Changing a minibinder, residue by residue, against a loop surface on a HAD family hydrolase

The target is a HAD family hydrolase from a Chloroflexota bacterium, and the sequence shown may be only one domain of it. HAD enzymes form a large family, many of whose members remove phosphate groups.

Target sequence: MNIFFDTDYTILGVDGSLRPHVRELFQYLTLRGHKIYIWSGNGIRTKDIEKHRLSNFVTEYFEKPVHDYWANTSRLPTEDHPDVVIDDNLEIVAILGGIWVNQYYFPNKADIEMKAVKEIIRDIELSGTSENPRFRQLKF

The binder sits against target loops. The site includes Tyr9, Val14 and Asp15 from one stretch of the chain, and Asn102, Tyr105, Phe106, Pro107, Asn108, Lys109 and Ala110 from another. Much of this surface is greasy or aromatic, with Phe106 prominent, but Asp15 carries a negative charge and Lys109 a positive one.

The binder is a 72-residue minibinder.

Starting design: MSPEEIERLRREILAEAERRTPELKKQFKDEAVFEEARRLFILSLAQIRSEENMEDLLEAYIAFLEKLIAAQ

Predicted starting complex, target first:
Amino acid sequence: MNIFFDTDYTILGVDGSLRPHVRELFQYLTLRGHKIYIWSGNGIRTKDIEKHRLSNFVTEYFEKPVHDYWANTSRLPTEDHPDVVIDDNLEIVAILGGIWVNQYYFPNKADIEMKAVKEIIRDIELSGTSENPRFRQLKF
Amino acid sequence: MSPEEIERLRREILAEAERRTPELKKQFKDEAVFEEARRLFILSLAQIRSEENMEDLLEAYIAFLEKLIAAQ
Repeated sequence: MNIFFDTDYTILGVDGSLRPHVRELFQYLTLRGHKIYIWSGNGIRTKDIEKHRLSNFVTEYFEKPVHDYWANTSRLPTEDHPDVVIDDNLEIVAILGGIWVNQYYFPNKADIEMKAVKEIIRDIELSGTSENPRFRQLKF
Repeated sequence: MSPEEIERLRREILAEAERRTPELKKQFKDEAVFEEARRLFILSLAQIRSEENMEDLLEAYIAFLEKLIAAQ
């Protein structure tokens, strides 16, 4: 699957700190043959991902559209279309299908949202869906 | 820890933040930038259940305020 991660408040805090378990999640997704994409409303975030030594897991970096999410993502090459978006913005998750996570602003070592993302991806791998309330499946 | 102990610790951490930030707040050219950072700190504090993680949050918040001041 093509898995699109938002940056701010999803995998990075407001101070640029990395959310717990992101590396473990990226390792798992790569091992399972998923492709990891990074997109942000604040431009191309290559440097922030490199700072945390995660760039080797990333297939491509995109600027996130500020509106018309469906229309703008449909213009990507077919091989780069999102299958699952991971985002703290419920609207984008509801429109594109994916996993909503609580916002991550400042360091919290007890945060387990990325572990929950991993388990939801495992549910999707096994059955094509998940009963986890974070998961928003397209109703088409 | 009990919900009451967690809430007491949150109040103590917030009170400590309020003691340590008045001089930093004065250094902001735009007070709205300070107030937004404070709002995000309070929201994050509400999600934390251990004293160690609350103390880590406090120090990260102070460091972020100092970074914002330096960048203005």

It meets the target through its second and third helices and the loop between them. On helix 2, binder Leu40 rests against target Val14 and Tyr105, Leu43 against Tyr105, and Ser44 against Phe106. In the loop, binder Ile48 meets target Asn108. On helix 3, binder Asp56 forms a salt bridge with target Lys109, Leu57 and Tyr61 pack against Phe106, Ala60 lies on Pro107, and Phe64 reaches Val14, Asp15 and Phe106.

Every verdict on binding here comes from a computed prediction about the interface, and the structures are computed too; nothing was measured. Whether any of these proteins really binds is unknown. Each mutant is compared with the running best, which at first is the starting design.

The first mutant carries two changes on helix 3, Asp56Glu and Phe64Tyr. It is more likely to bind than the starting design, by the model, and becomes the running best. Binder Glu56 keeps the salt bridge with target Lys109 and also packs against it, perhaps because its side chain is longer than aspartate's. Tyr64 keeps phenylalanine's contacts with target Val14, Asp15 and Phe106 while adding a polar hydroxyl. Since the changes came together, neither can be credited alone.

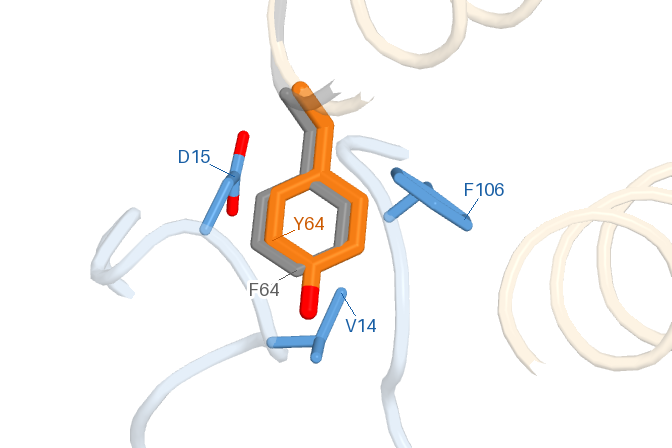
Close-up of Phe64Tyr, with the old side chain gray, the new one orange and target residues Val14, Asp15 and Phe106 blue. Only one of the repeated predictions is pictured each time, with dashes for its possible hydrogen bonds; the discussion ignores those that don't recur across predictions.

Next comes Leu40Met, on helix 2. By the model, this mutant is more likely to bind than the running best, and it takes over that place. Leu40 touched target Val14 and Tyr105; Met40 holds both and adds Phe106. A plausible reason is that methionine's long, flexible, greasy side chain suits this aromatic surface. The gain has a price elsewhere, as binder Ser44, Glu56 and Ala60 lose some packing, though Glu56 keeps its salt bridge.

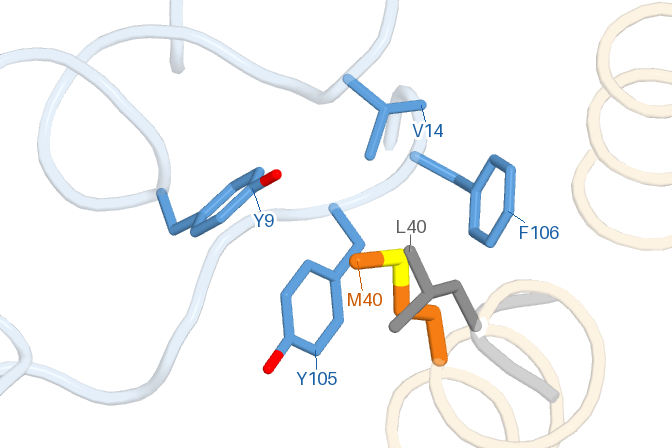
Close-up of Leu40Met beside target residues Tyr9, Val14, Tyr105 and Phe106.

Tyr61Lys follows, on helix 3. The model rates this mutant far less likely to bind, so the running best stays. Tyr61 had packed its ring against target Phe106, whereas the lysine mutant is not placed on the target with any confidence. Lysine swaps an aromatic ring for a flexible, charged chain, which probably suits a greasy neighbor poorly.

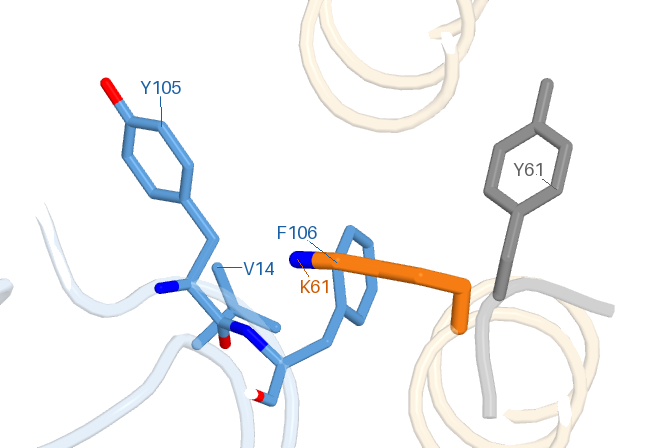
Close-up of Tyr61Lys, laid onto the earlier design's pose, with target residues Val14, Tyr105 and Phe106.

Arg39Glu is a change on helix 2, at the edge of the contact area. The mutant is much less likely to bind, by the model, and is not carried forward. Arg39 made only slight contact with target Tyr105, and with glutamate there the model finds no placement it trusts. The change reverses the side chain's charge, but so light a contact does not explain so large a drop.

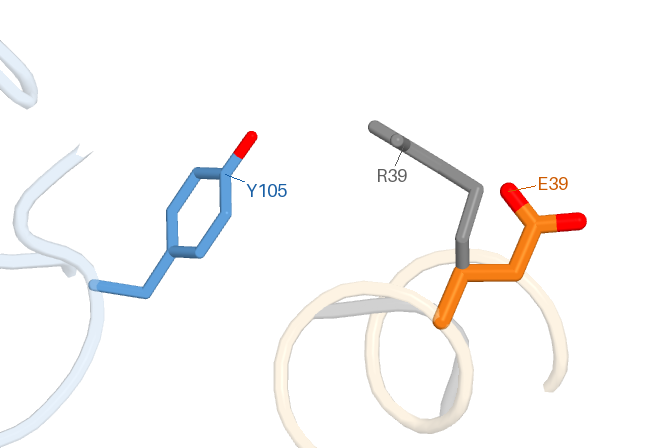
Close-up of Arg39Glu, laid onto the earlier design's pose, with target residue Tyr105.

Ser44Ile puts a larger, greasy side chain in the middle of helix 2. This mutant is less likely to bind than the running best, by the model, so the serine stays. Ser44 had lightly touched target Tyr105 and Phe106, while Ile44 packs firmly on Phe106. Yet the whole binder shifts. Leu43 moves from target Tyr105 to Val14, Met40 lets go of Tyr105, and Ile48 loses Asn108; in return, binder Gln47 gains a hydrogen bond to target Tyr9 and Leu57 packs on Tyr105. The extra bulk may be what forces the shift, so a better contact at one position need not mean a better interface.

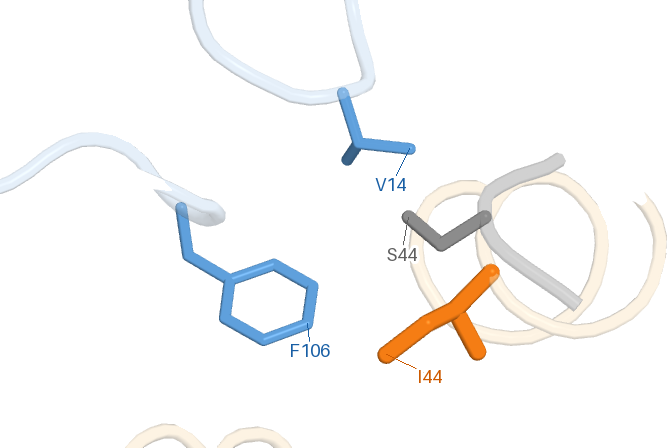
Close-up of Ser44Ile, with the old binder laid onto the new pose, near target residues Val14 and Phe106.

Phe41Leu trades one greasy residue for another on helix 2. The model makes this mutant far less likely to bind, and the running best is unchanged. Phe41 only grazed target Phe106, but with leucine the predicted placement is no longer reliable. Leucine is smaller and has no ring, which may matter here, although the slight contact alone cannot account for the size of the loss.

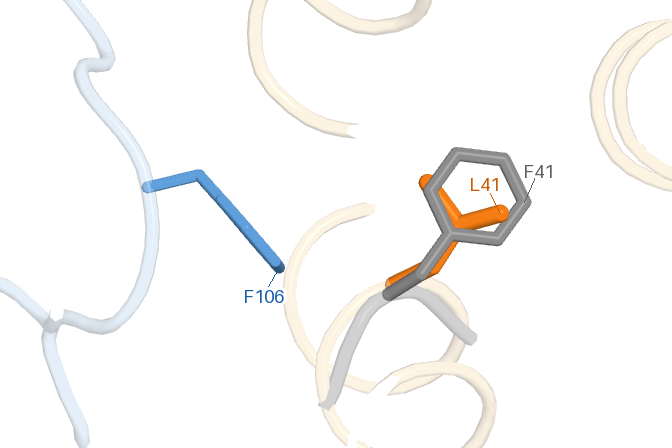
Close-up of Phe41Leu, laid onto the earlier design's pose, with target residue Phe106.

Lys67Leu lies farther along helix 3, near target Asp15. Here too the mutant is far less likely to bind, by the model, and lysine remains. Lys67 touched Asp15 only lightly; the leucine mutant has no dependable pose. Losing a positive charge beside a negative one is a reasonable suspect, though no salt bridge was seen there.

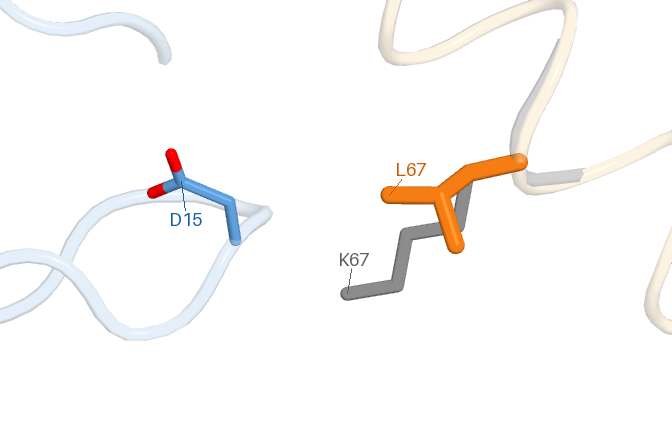
Close-up of Lys67Leu, laid onto the earlier design's pose, with target residue Asp15.

Ala60Val adds a little bulk on helix 3. The mutant comes out less likely to bind, by the model, and the running best holds. Ala60 had light contact with target Phe106 and Pro107; Val60 packs more fully on Phe106 but no longer meets Pro107. Elsewhere, binder Met40 gains target Tyr9 while Ile48 loses Asn108. The larger side chain may fit less well in this close spot.

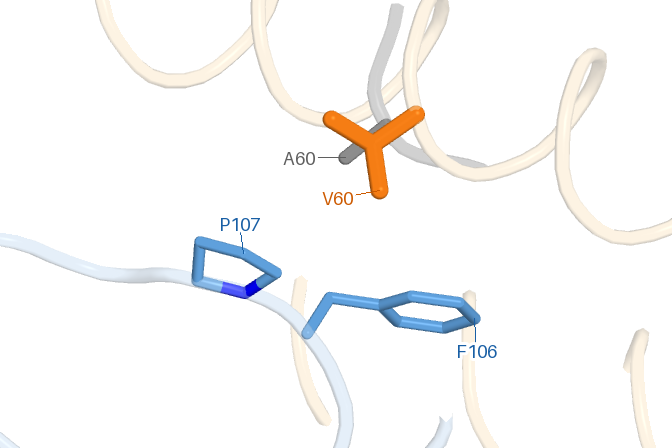
Close-up of Ala60Val beside target residues Phe106 and Pro107.

The next mutant pairs Leu43Gln on helix 2 with Glu56Arg on helix 3. It is much less likely to bind, by the model, and neither change is kept. Leu43 had packed on target Tyr105, but Gln43 only brushes Val14. Glu56 had held target Lys109 in a salt bridge, whereas Arg56, now positive like that lysine, forms a hydrogen bond to target Gln103 instead. The binder shifts, and Met40, Ile48 and Tyr64 each lose a contact, even as Ser44 gains a hydrogen bond to Tyr9. Losing the charge pairing probably hurts, but the pair cannot show how much each change contributes.

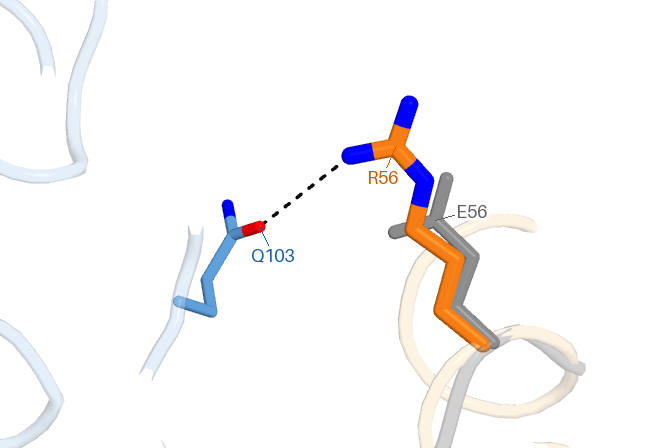
Close-up of Glu56Arg, with the old binder laid onto the new pose, near target residue Gln103.

Tyr61His returns to the helix 3 tyrosine, this time keeping a ring. By the model, binding is far less likely for this mutant, and Tyr61 stays. The packing on target Phe106 is not confidently recovered. Histidine's ring is smaller and more polar, so, as with lysine, what is missing may be tyrosine's broad aromatic face.

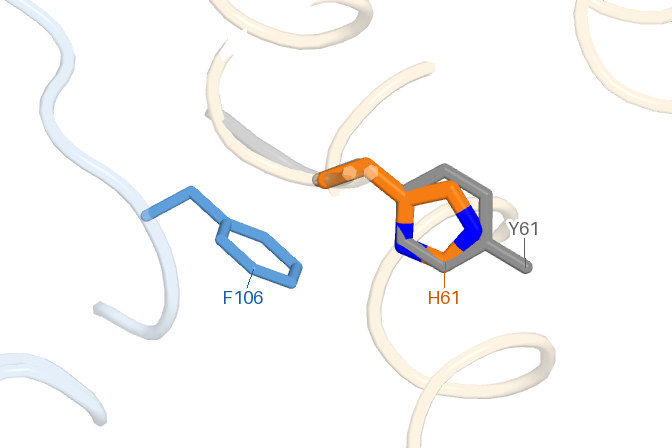
Close-up of Tyr61His, laid onto the earlier design's pose, with target residue Phe106.

Leu57Ala trims a greasy side chain on helix 3. This mutant is far more likely to bind, by the model, and becomes the running best. Leu57 had packed on target Phe106; Ala57 only skims Phe106 and Pro107. Around it, however, binder Phe41 now packs on Phe106, the Ser44 side chain hydrogen bonds to the backbone of Phe106, and Met40 gains Tyr9 while giving up Val14 and Phe106. Removing bulk may let the helices settle closer to Phe106, so that neighbors more than replace the lost contact.

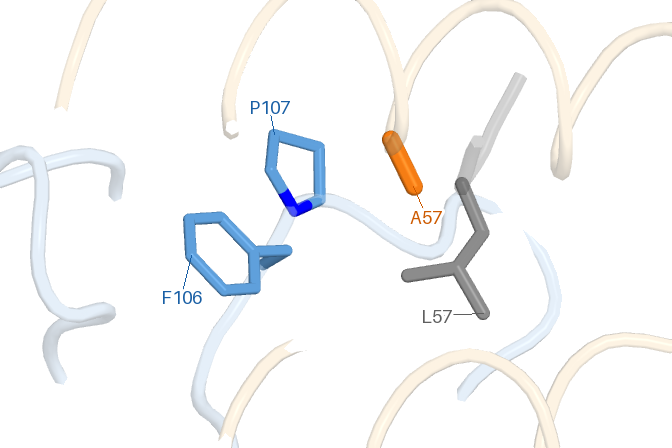
Close-up of Leu57Ala beside target residues Phe106 and Pro107.

Ala60Lys places a long, charged side chain where binder Ala60 packs on target Pro107. The mutant is far less likely to bind, by the model, so alanine is retained. No convincing pose remains. Both the added size and the charge could be at fault, and valine's milder loss at this position is consistent with a limit on size.

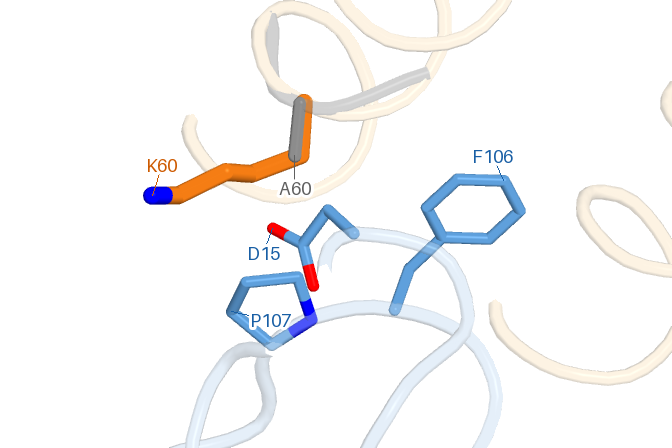
Close-up of Ala60Lys, laid onto the earlier design's pose, with target residues Asp15, Phe106 and Pro107.

Another double mutant combines Ser44Val on helix 2 with Tyr64Ile on helix 3. By the model it is far less likely to bind, and the running best stands. Before the changes, Ser44 packed on target Phe106 and hydrogen bonded to its backbone, while Tyr64 packed on Val14 and Phe106. Afterward, neither position has a trustworthy placement. Valine cannot make serine's side-chain hydrogen bond, and isoleucine lacks tyrosine's ring, but the two effects cannot be separated.

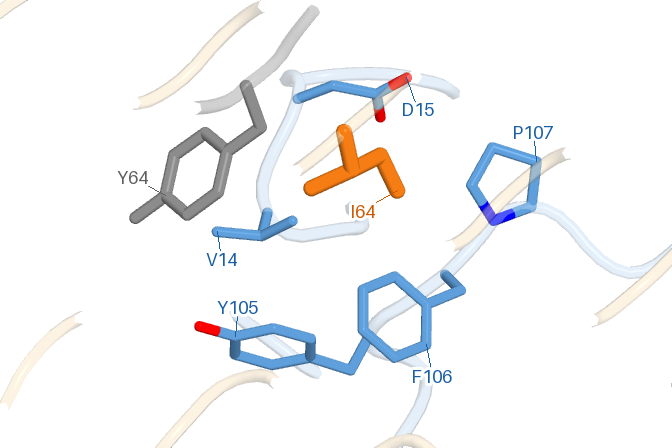
Close-up of Tyr64Ile beside target residues Val14, Asp15, Tyr105, Phe106 and Pro107.

Ala57Ser makes a small change on helix 3, adding one hydroxyl. Even so, the mutant is far less likely to bind, by the model, and alanine stays. Ser57 touches target Phe106 and Pro107 as lightly as Ala57 did. Met40 regains Val14, but the backbone of binder Gln47 loses its hydrogen bond to target Asn108. These modest differences do not explain so large a drop, though a polar group against a greasy patch may be unwelcome.

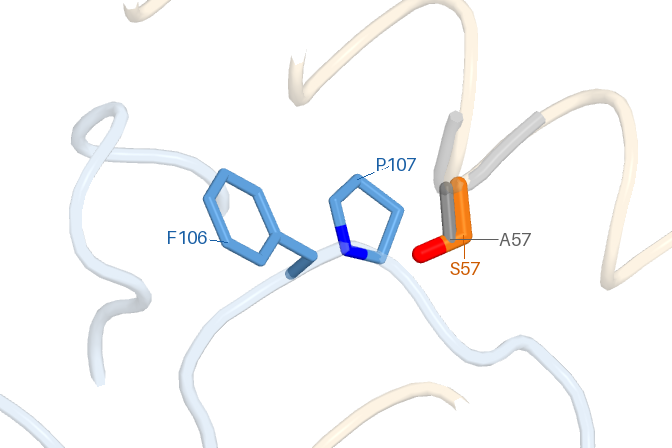
Close-up of Ala57Ser beside target residues Phe106 and Pro107.

Ile48Tyr brings an aromatic residue into the loop between the helices. The model finds this mutant far less likely to bind, and Ile48 is kept. Tyr48 still packs on target Asn108 and adds a hydrogen bond to the backbone of Phe106. Binder Gln47 and Asn53 also gain hydrogen bonds, to the backbone of Gln103 and to Asn108. Meanwhile Ser44 loses both its packing on Phe106 and its hydrogen bond there, and the Gln47 backbone loses Asn108. The bulky tyrosine may displace the arrangement around Ser44, so new bonds do not guarantee a better prediction.

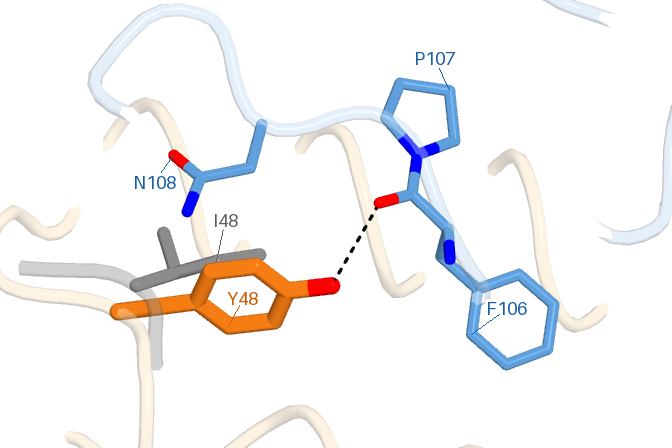
Close-up of Ile48Tyr beside target residues Phe106, Pro107 and Asn108.

Ser44Tyr tests a large aromatic side chain on helix 2. The mutant is much less likely to bind, by the model, and serine remains. Ser44's packing and hydrogen bond at target Phe106 are gone, with no reliable pose in their place. Tyrosine does have a hydroxyl, so its size is the likelier problem.

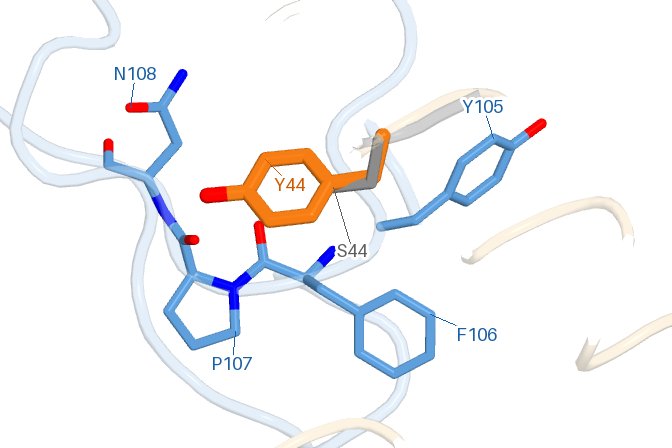
Close-up of Ser44Tyr, laid onto the earlier design's pose, with target residues Tyr105, Phe106, Pro107 and Asn108.

The running best is therefore the mutant that took the lead with Leu57Ala. It differs from the starting design by Leu40Met, Asp56Glu, Leu57Ala and Phe64Tyr, and is far more likely to bind than that design, by the model.

Overall best design: MSPEEIERLRREILAEAERRTPELKKQFKDEAVFEEARRMFILSLAQIRSEENMEEALEAYIAYLEKLIAAQ

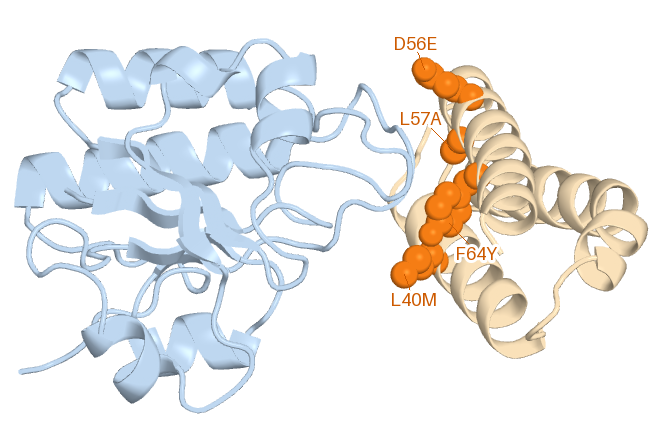
The whole final complex, with the target pale blue, the binder pale orange and the side chains that differ from the start shown as orange spheres.

What this target wants, so far as the predictions show, is a binder that gathers closely around Phe106. They favor tyrosine at binder position 61, where neither lysine nor histidine substitutes, and phenylalanine rather than leucine at 41. Methionine is favored over leucine at 40, where it reaches Tyr9 and Tyr105 in the final design. Tyrosine at 64 also packs on Val14 and Phe106, but its changes were always paired with others, so its own worth is uncertain.

Small residues matter just as much. The predictions favor alanine at 57 over both leucine and serine, and alanine at 60 over valine and lysine. Serine suits 44, where it packs on Phe106 and bonds to its backbone; isoleucine and tyrosine do worse, as does valine in a paired change. In the loop, isoleucine at 48 is preferred to tyrosine.

For charge, glutamate at 56 makes sense opposite target Lys109, and arginine there fared badly, though alongside Leu43Gln, which leaves the case for leucine at 43 equally unproven. Arg39 and Lys67 are best left alone, even though their contacts are slight. What the predictions advise against is bulk at 44, 57 or 60, loss of the ring at 41 or 61, and judging a change by its own new contacts without checking what its neighbors lose.